Our target is a cold shock domain-containing protein from Limosilactobacillus, and the sequence we use may be just one domain of it. The site lies across several of its strands and the neighbouring loops, and the binder is a nanobody. Every structure and outcome here comes from a model's prediction, with nothing measured in an experiment.

Here is the target: MLTGTVKQYDQQKGWGFISIPHEPAVYVHARGIMPYDRHELRSGDRVSLVVIQGKRGPQAARVKIIR

And here is the starting nanobody: EVQLVESGGGLVQPGGSLRLSCAASGFTFDVYWMYWVRQAPGKGLEWVATILARLNTTYYVDSVKGRFTISRDNAKKSLYLQMNSLRAEDTAVYYCARSVNYFSDSTGYGYYIDYRGQGTLVTVSS

Computed backbone of the complex, before any changes:
Amino acid sequence: MLTGTVKQYDQQKGWGFISIPHEPAVYVHARGIMPYDRHELRSGDRVSLVVIQGKRGPQAARVKIIR
Amino acid sequence: EVQLVESGGGLVQPGGSLRLSCAASGFTFDVYWMYWVRQAPGKGLEWVATILARLNTTYYVDSVKGRFTISRDNAKKSLYLQMNSLRAEDTAVYYCARSVNYFSDSTGYGYYIDYRGQGTLVTVSS
């Protein structure tokens, strides 16, 4: 389980990027965000996440806002 | 100039082992996700393994889990694939590949491999 910061997230398109220290920014799709937080995610939010191998490379999963 | 040069392929019997190496040059190796991909005769490219830049977290296609190990040495700018318990279906040209995150409003999350080497042939046969 990692901690990151939402770099950008587009609620209408359902995707964005999360910054993780010392790594390239990781792609996040709405399906990778925990349901409770899926519609509240915004740039600058601190999040917990895991990185999984998606179809087009590593992506964020189990994304949850740290409040 | 970005270069990725694979080596270590060859002919091996089923159950055997090989260690592939990839020498990287011309870019800042330690800030890129790196991949092994392969292409069996008459088939498309198949993703095999991924390693993150500094976290060294690894991912594998299900068919190689427990048999293959991806690793990297950022000081030596090198990527490795240790292949154990080789099977006939592992026969392929293996490529070292670099990833870049690409994003476009029109296509979404895009191309994750922007360079690969010329490949090294692994043949698993009796």
């Amino acid at each position: 389980m990692l901690t990151g910061t939402v770099k950008q997230y587009d609620q209408q398109k359902g995707w964005g990027f999360i910054s993780i220290p010392h790594e390239p920014a990781v792609y996040v799709h709405a399906r990778g965000i925990m349901p409770y937080d899926r519609h509240e995610l915004r740039s600058g939010d601190r999040v917990s996440l895991v990185v999984i191998q998606g179809k087009r490379g590593p992506q964020a999963a189990r994304v949850k806002i740290i409040r | 100039e970005v270069q990725l040069v694979e080596s270590g392929g060859g002919l091996v019997q089923p159950g055997g082992s090989l260690r592939l190496s990839c020498a990287a040059s011309g870019f800042t190796f330690d800030v890129y996700w790196m991949y092994w991909v392969r292409q069996a005769p008459g088939k498309g490219l198949e993703w095999v393994a991924t390693i993150l830049a500094r976290l060294n977290t690894t991912y594998y296609v299900d068919s190689v889990k427990g048999r293959f190990t991806i690793s990297r040495d950022n000081a030596k700018k090198s990527l490795y694939l240790q292949m154990n318990s080789l099977r006939a279906e592992d026969t392929a040209v293996y490529y070292c590949a670099r990833s870049v995150n690409y994003f476009s409003d029109s296509t979404g999350y895009g191309y994750y491999i922007d360079y690969r080497g010329q490949g090294t042939l692994v043949t698993v046969s009796s």

We number residues sequentially along each chain, without an antibody scheme. At the start, CDR1 and CDR2 gather around the target's Glu23 and Pro58, while CDR3 reaches its aromatic residues Trp15, Phe17 and Tyr27. Each mutant is made from the best design so far, which we call the parent.

## W33P and F103V

After W33P and F103V, the binder likely binds far more loosely. In the parent, Trp33 of CDR1 hydrogen-bonds to the target's Glu23 and rests against Pro24, Val26 and Pro58, while Phe103 of CDR3 meets the target's Trp15. Proline has neither tryptophan's broad ring nor its hydrogen-bond donor, and valine is shorter than phenylalanine. Either loss could matter, but the mutant cannot be placed reliably on the target. We keep the parent.

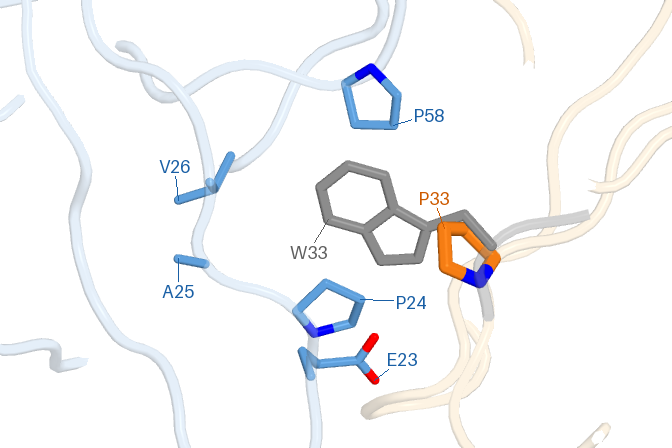
W33P, with the mutant laid onto the parent's pose, shows the old side chain in gray, the new one in orange, and target residues Glu23, Pro24, Ala25, Val26 and Pro58 in blue. Throughout, dashed lines are the polar contacts of just the one model drawn; the text follows the consensus of the predictions, so the two can differ.

## W33Y and D105T

For W33Y with D105T, the model predicts impaired binding. Tyrosine is still aromatic and can donate a hydrogen bond, but its different shape may not satisfy the target's Glu23 and the nearby prolines together. In CDR3, threonine removes the charge behind Asp105's salt bridge to the target's Lys13. We have no trustworthy pose, and cannot divide the cost between the two.

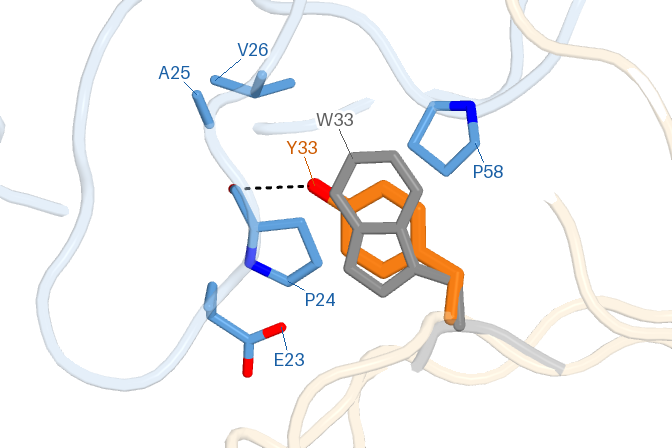
W33Y is shown beside target residues Glu23, Pro24, Ala25, Val26 and Pro58.

## W33Y and Y109R

Should the binder carry W33Y and Y109R, its affinity is expected to fall. The parent's Tyr109, in CDR3, lies against the target's Phe17, Tyr27 and Arg56, with a backbone hydrogen bond to that arginine. A second arginine could bring like charges together, although the mutant's placement is uncertain. W33Y has now appeared in two losses, which casts suspicion on it without isolating it.

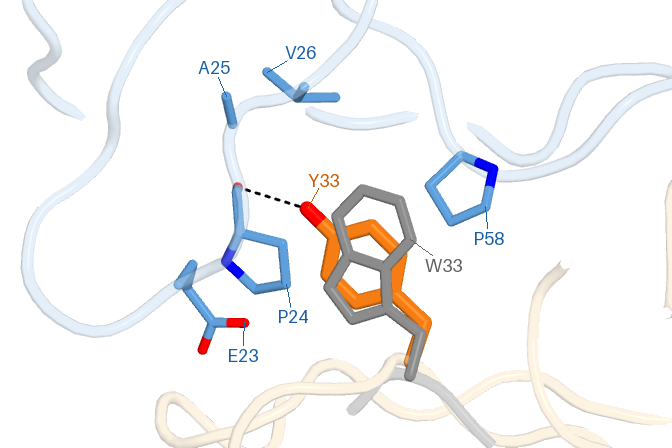
This mutant's W33Y appears with the target's Glu23, Pro24, Ala25, Val26 and Pro58.

## N56T and F103D

Versus the parent, the mutant with N56T and F103D is predicted to bind better. Position 56, in CDR2, makes no consistent target contact before or after. In CDR3, Phe103 gives up its packing against the target's Trp15, and aspartate puts nothing lasting in its place. So the contacts do not explain the gain, though that aromatic contact appears dispensable. This mutant becomes the parent.

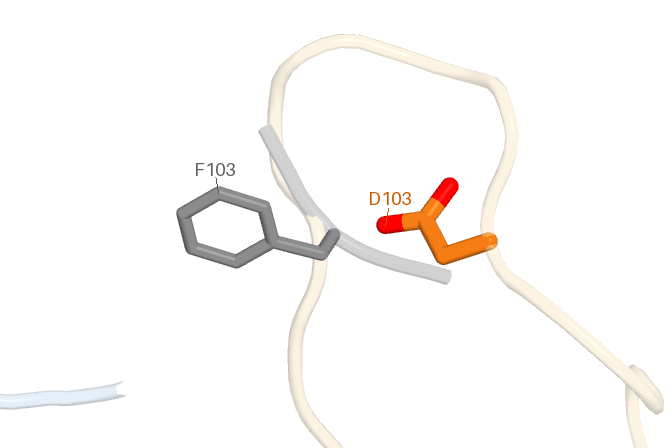
F103D is shown with the old binder laid onto the new pose and no target residue close enough to draw.

## L55F and Y109D

After L55F and Y109D, binding is likely much looser. Leu55 of CDR2 nestles against the target's Leu2 and Glu23 and makes a backbone hydrogen bond to the glutamate, an arrangement that a bulkier ring may disturb. The binder's Tyr109 leans on the target's Tyr27 and Arg56; aspartate could complement the arginine's charge, but offers little surface for packing. No dependable pose emerges, and the parent stays.

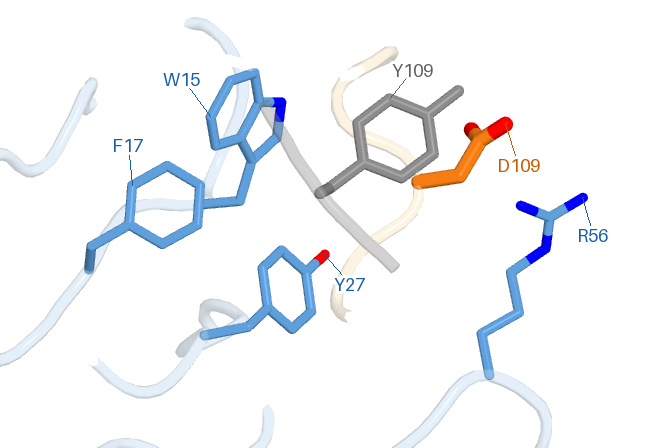
Y109D is drawn with target residues Trp15, Phe17, Tyr27 and Arg56.

## Y59W and N101W

The model's verdict on Y59W with N101W is impaired binding. Tyr59 of CDR2 lies along the target's Val51, Ile52 and Gln53 and hydrogen-bonds to the Val51 backbone. Tryptophan keeps that packing and adds the target's Pro58, but loses the bond.

In CDR3, Asn101 only grazes the target's Pro24, whereas Trp101 sits against its Phe17. The binder's Tyr111 also trades packing on the target's Arg56 for a hydrogen bond to its Ala25 backbone. The lost bond at Val51 is one plausible cost, and the changes in CDR3 are another. Neither substitution goes forward.

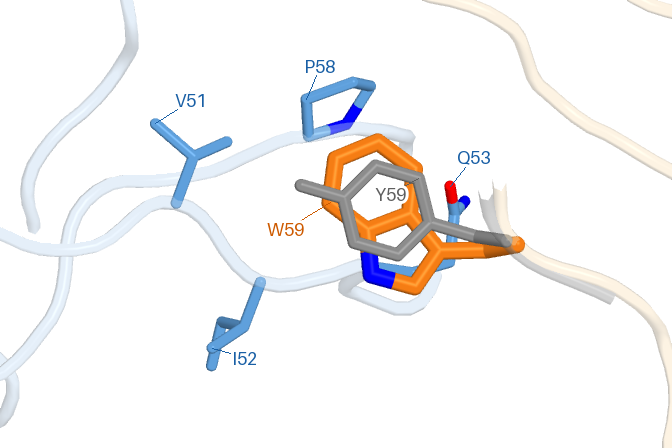
Y59W is shown with the target's Val51, Ile52, Gln53 and Pro58.

## A53K and Y102G

Should the binder carry A53K and Y102G, its predicted affinity will fall sharply. Ala53 belongs to a run of CDR2 residues making backbone hydrogen bonds to the target's Glu23. You might expect lysine to suit a glutamate, but its length may upset that close approach. Tyr102 of CDR3 only brushes the target's Lys7 and Ala25, though glycine could loosen the loop. Without a reliable pose, both ideas remain inferences.

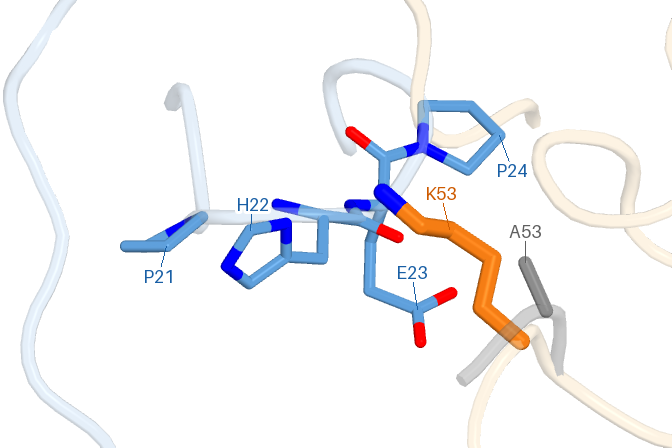
A53K, laid onto the parent's pose, appears with target residues Pro21, His22, Glu23 and Pro24.

## A53Y and Y59I

Against the parent, A53Y with Y59I is modelled to bind far worse. Again a large side chain replaces the binder's Ala53 beside the target's Glu23. Isoleucine, meanwhile, lacks both the ring that Tyr59 lays along the target's strand and the hydroxyl that can bond to its Val51 backbone. The complex is too uncertain to inspect, but two parts of CDR2's hold may be suffering together.

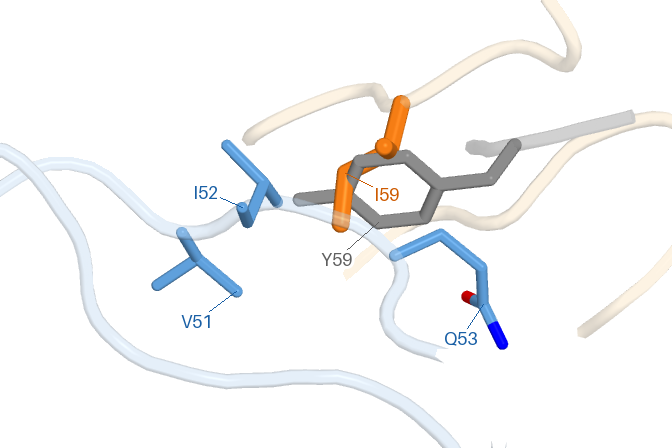
Y59I is drawn beside target residues Val51, Ile52 and Gln53.

## L55Y and Y109F

After L55Y and Y109F, the binder likely holds on much more loosely. Phenylalanine keeps the ring that Tyr109 presents to the target's Tyr27 and Arg56, removing only a hydroxyl. Tyrosine at binder position 55 is the larger change, in a spot next to the target's Leu2 and Glu23. Both mutants with a ring there lack a convincing pose, which suggests crowding, but both also alter the binder's Tyr109.

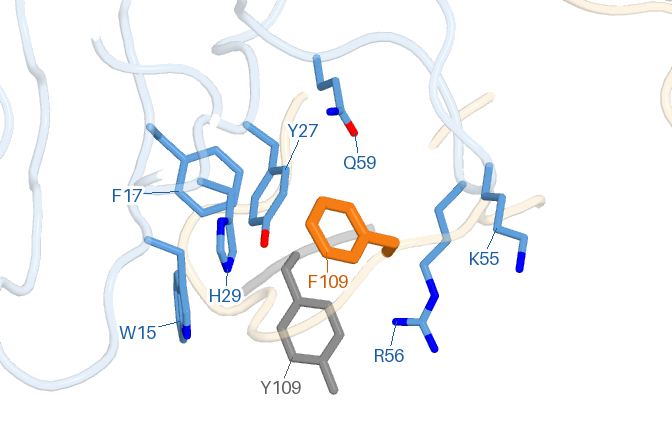
Y109F, laid onto the parent's pose, is shown among target residues including Trp15, Phe17, Tyr27 and Arg56.

## V31G and T57L

For V31G with T57L, the model predicts greatly improved binding. Position 31, in CDR1, just skims the target's Pro24 as either valine or glycine. In CDR2, Thr57 has no stable contact, while Leu57 lightly touches the target's Leu2 and Val51. The binder's Leu52 also gains packing against the target's Glu23.

Perhaps leucine extends a hydrophobic edge, or glycine lets the loops settle. These are modest changes for so large a gain, and neither substitution can claim it alone. Both go into the new parent.

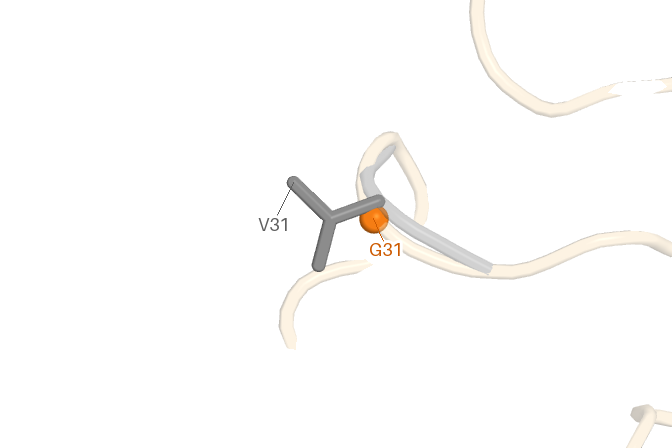
V31G is shown with no target residue near enough to draw.

## A53K and N101L

With A53K and N101L, we expect affinity to drop steeply. The parent's Asn101 now packs against the target's Pro24, and leucine would replace its polar amide with hydrocarbon. Lysine again adds bulk where CDR2 meets the target's Glu23, and the mutant finds no clear placement. Every enlargement of the binder's Ala53 has accompanied a large loss, though always with a second substitution.

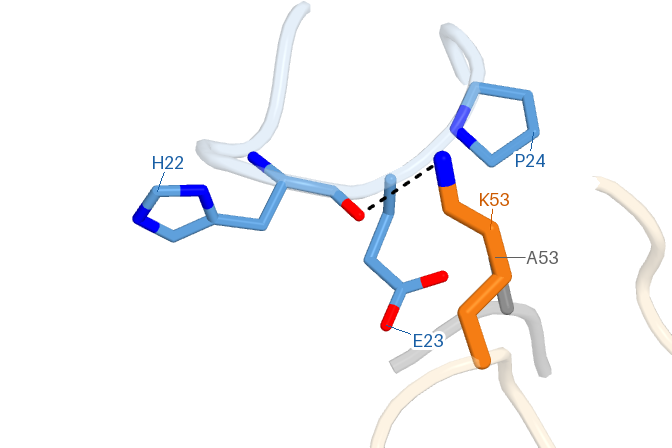
A53K appears with the target's His22, Glu23 and Pro24.

## T50S and D103E

Compared with the parent, T50S with D103E binds far worse in the prediction. Serine keeps the hydrogen bond from CDR2's Thr50 to the target's Gln53, but lacks the methyl group and loses the packing on its Pro58. In CDR3, Asp103 grazes the target's Lys7 and Phe17, while the longer glutamate hydrogen-bonds to its Gln8. The lost packing may outweigh that new bond, or glutamate may pull the loop out of place. Even conservative substitutions can be costly.

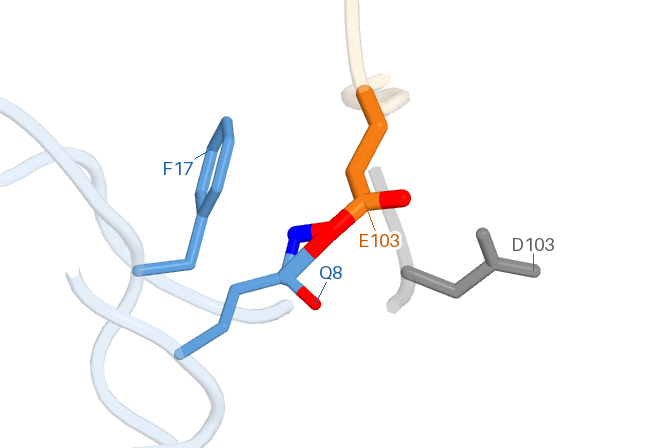
D103E is shown with target residues Gln8 and Phe17, the old binder laid onto the new pose.

## Y35E and Y109S

After Y35E and Y109S, the binder likely binds far more weakly. Tyr35 of CDR1 rests on the target's Pro58, and glutamate would offer a charge to that nonpolar ring. The binder's Tyr109 has no persistent target contact in this parent, although serine could still alter CDR3's shape. That makes Y35E the easier explanation, but we have no firm pose to support it.

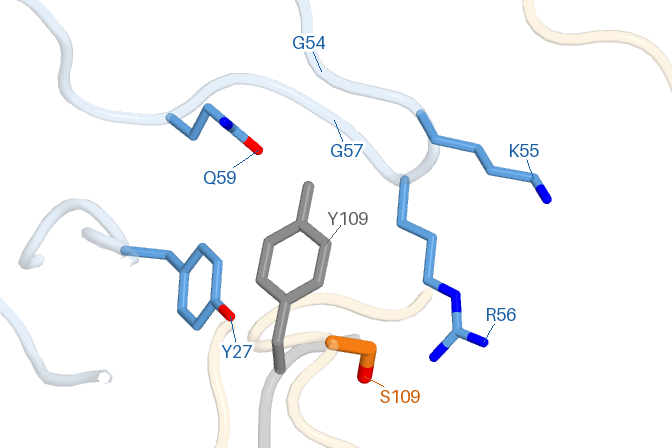
Y109S is drawn with target residues including Tyr27, Lys55, Arg56 and Gln59.

## S106T and Y111F

The prediction for S106T with Y111F is essentially unaltered binding. Both sit in CDR3. Ser106 has no regular partner, and threonine only just reaches the target's Phe17. Tyr111 packs against the target's Tyr27 and Arg56, whereas phenylalanine keeps a faint touch on Arg56. This part of the loop seems to tolerate some rearrangement, and we stay with the parent.

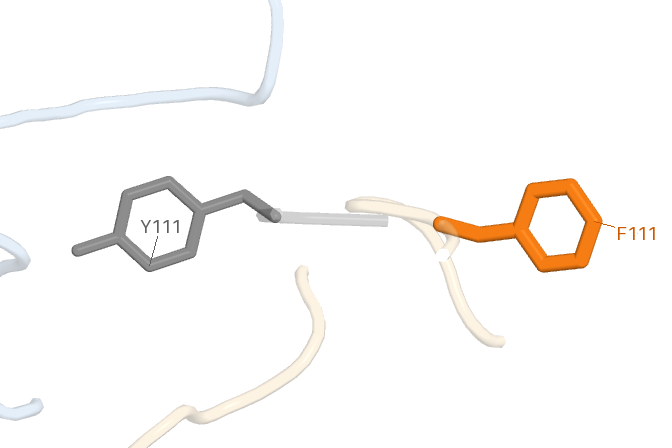
Y111F is shown with the old binder laid onto the new pose and no target residue within drawing range.

## G31S and S104D

Should the binder carry G31S and S104D, its computed affinity will hold about steady. Serine in CDR1 skims the target's Pro24 just as glycine does. In CDR3, Ser104 has no lasting contact, and aspartate merely brushes the target's Phe17. Such marginal contacts fit the neutral outcome, and the parent is unchanged.

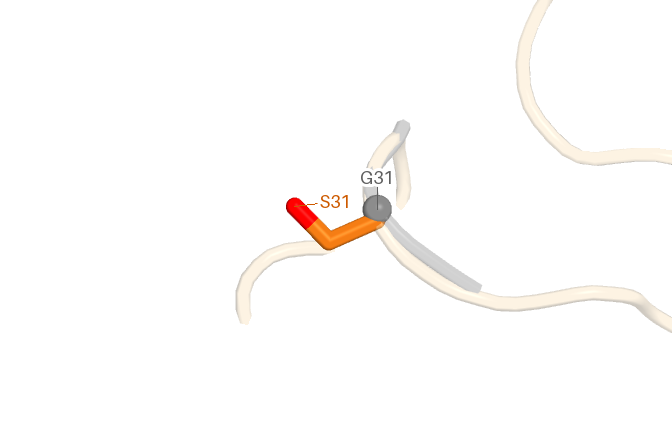
G31S appears without target residues, as none is close enough to draw.

## V100G and S104D

Versus the parent, V100G with S104D is predicted to bind better. Neither CDR3 position holds a consistent target contact before or after, so direct contacts give us no explanation. S104D brought no net gain alongside G31S, which points toward V100G or the combination, without settling it. Glycine may allow a backbone shape that seats other CDR3 residues more comfortably. We carry both substitutions forward.

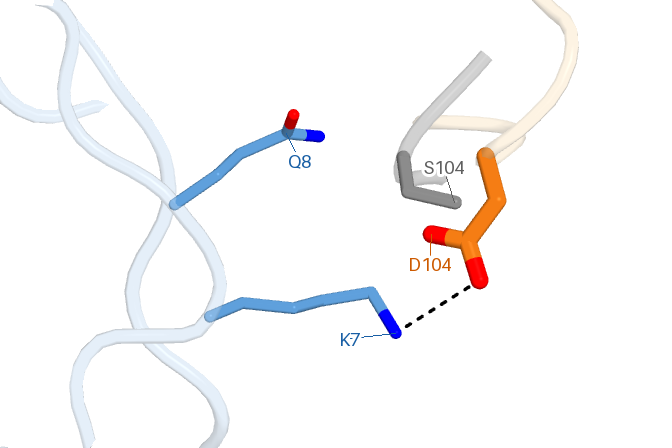
S104D is shown with the target's Lys7 and Gln8.

## L52S and R54G

After L52S and R54G, binding is likely far looser. In CDR2, Leu52 packs against the target's Glu23 and Pro58, while Arg54 lies against its His22 and makes a backbone hydrogen bond to Glu23. Serine strips away nonpolar surface, and glycine removes a side chain while freeing the backbone. The mutant cannot be positioned with confidence, but lost packing and a floppier loop are both plausible. We keep the parent.

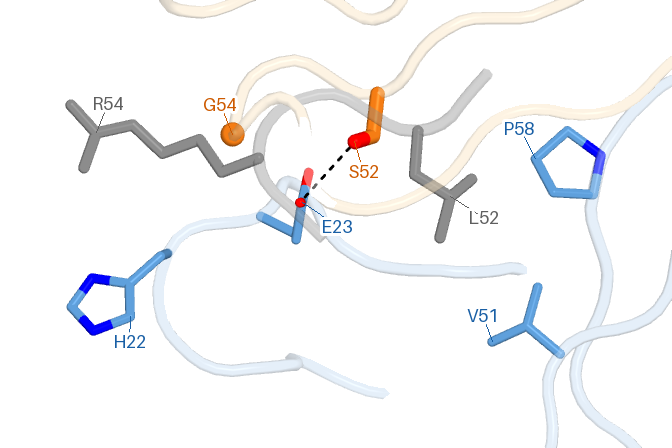
L52S and R54G are drawn with target residues His22, Glu23, Val51 and Pro58.

## What this target wants

The best design overall is the V100G and S104D mutant, which also inherits N56T, F103D, V31G and T57L. It is predicted to bind far better than the start, with a confidently modelled interface.

Here is its sequence: EVQLVESGGGLVQPGGSLRLSCAASGFTFDGYWMYWVRQAPGKGLEWVATILARLTLTYYVDSVKGRFTISRDNAKKSLYLQMNSLRAEDTAVYYCARSGNYDDDSTGYGYYIDYRGQGTLVTVSS

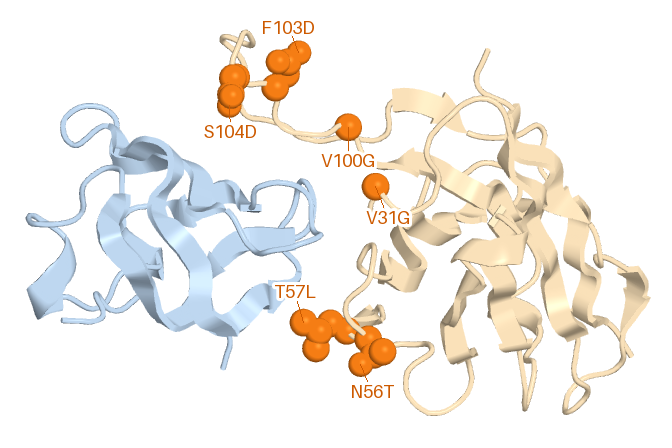
The whole final complex shows the target in pale blue, the binder in pale orange, and side chains that differ from the start as orange spheres.

The predictions favor keeping the core around the target's Glu23 and Pro58. The binder's Trp33 serves both, with a hydrogen-bond donor and a broad ring. Its Tyr35, Thr50 and Leu52 supply nonpolar surface for the proline, and its residues 53 to 55 hold the glutamate through backbone hydrogen bonds, with a small alanine at 53, arginine at 54 and leucine at 55. The binder's Trp47 and Thr50 meet the target's Gln53, and its Tyr59 brings a ring and a hydroxyl to the same strand.

In the final model, CDR3 contributes through tyrosines. Tyr102 meets the target's Lys7, Gln8 and Phe17, and Tyr109 covers the target's aromatic patch and Arg56. Tyr111 hydrogen-bonds to the target's backbone at Tyr27 and Pro58, though phenylalanine is tolerated there in an earlier parent, and Tyr112 pairs backbone to backbone with the target's Arg56.

Because substitutions come in pairs, advice on single positions stays tentative. The predictions disfavor bulk at binder position 53, rings at 55, charge at 35, trimming 50, 52 or 54, and replacing Trp33, Tyr59 or Tyr109. They favor changes at the margins of an intact core: glycine at 31 and 100, threonine at 56, leucine at 57, and aspartate at 103 and 104.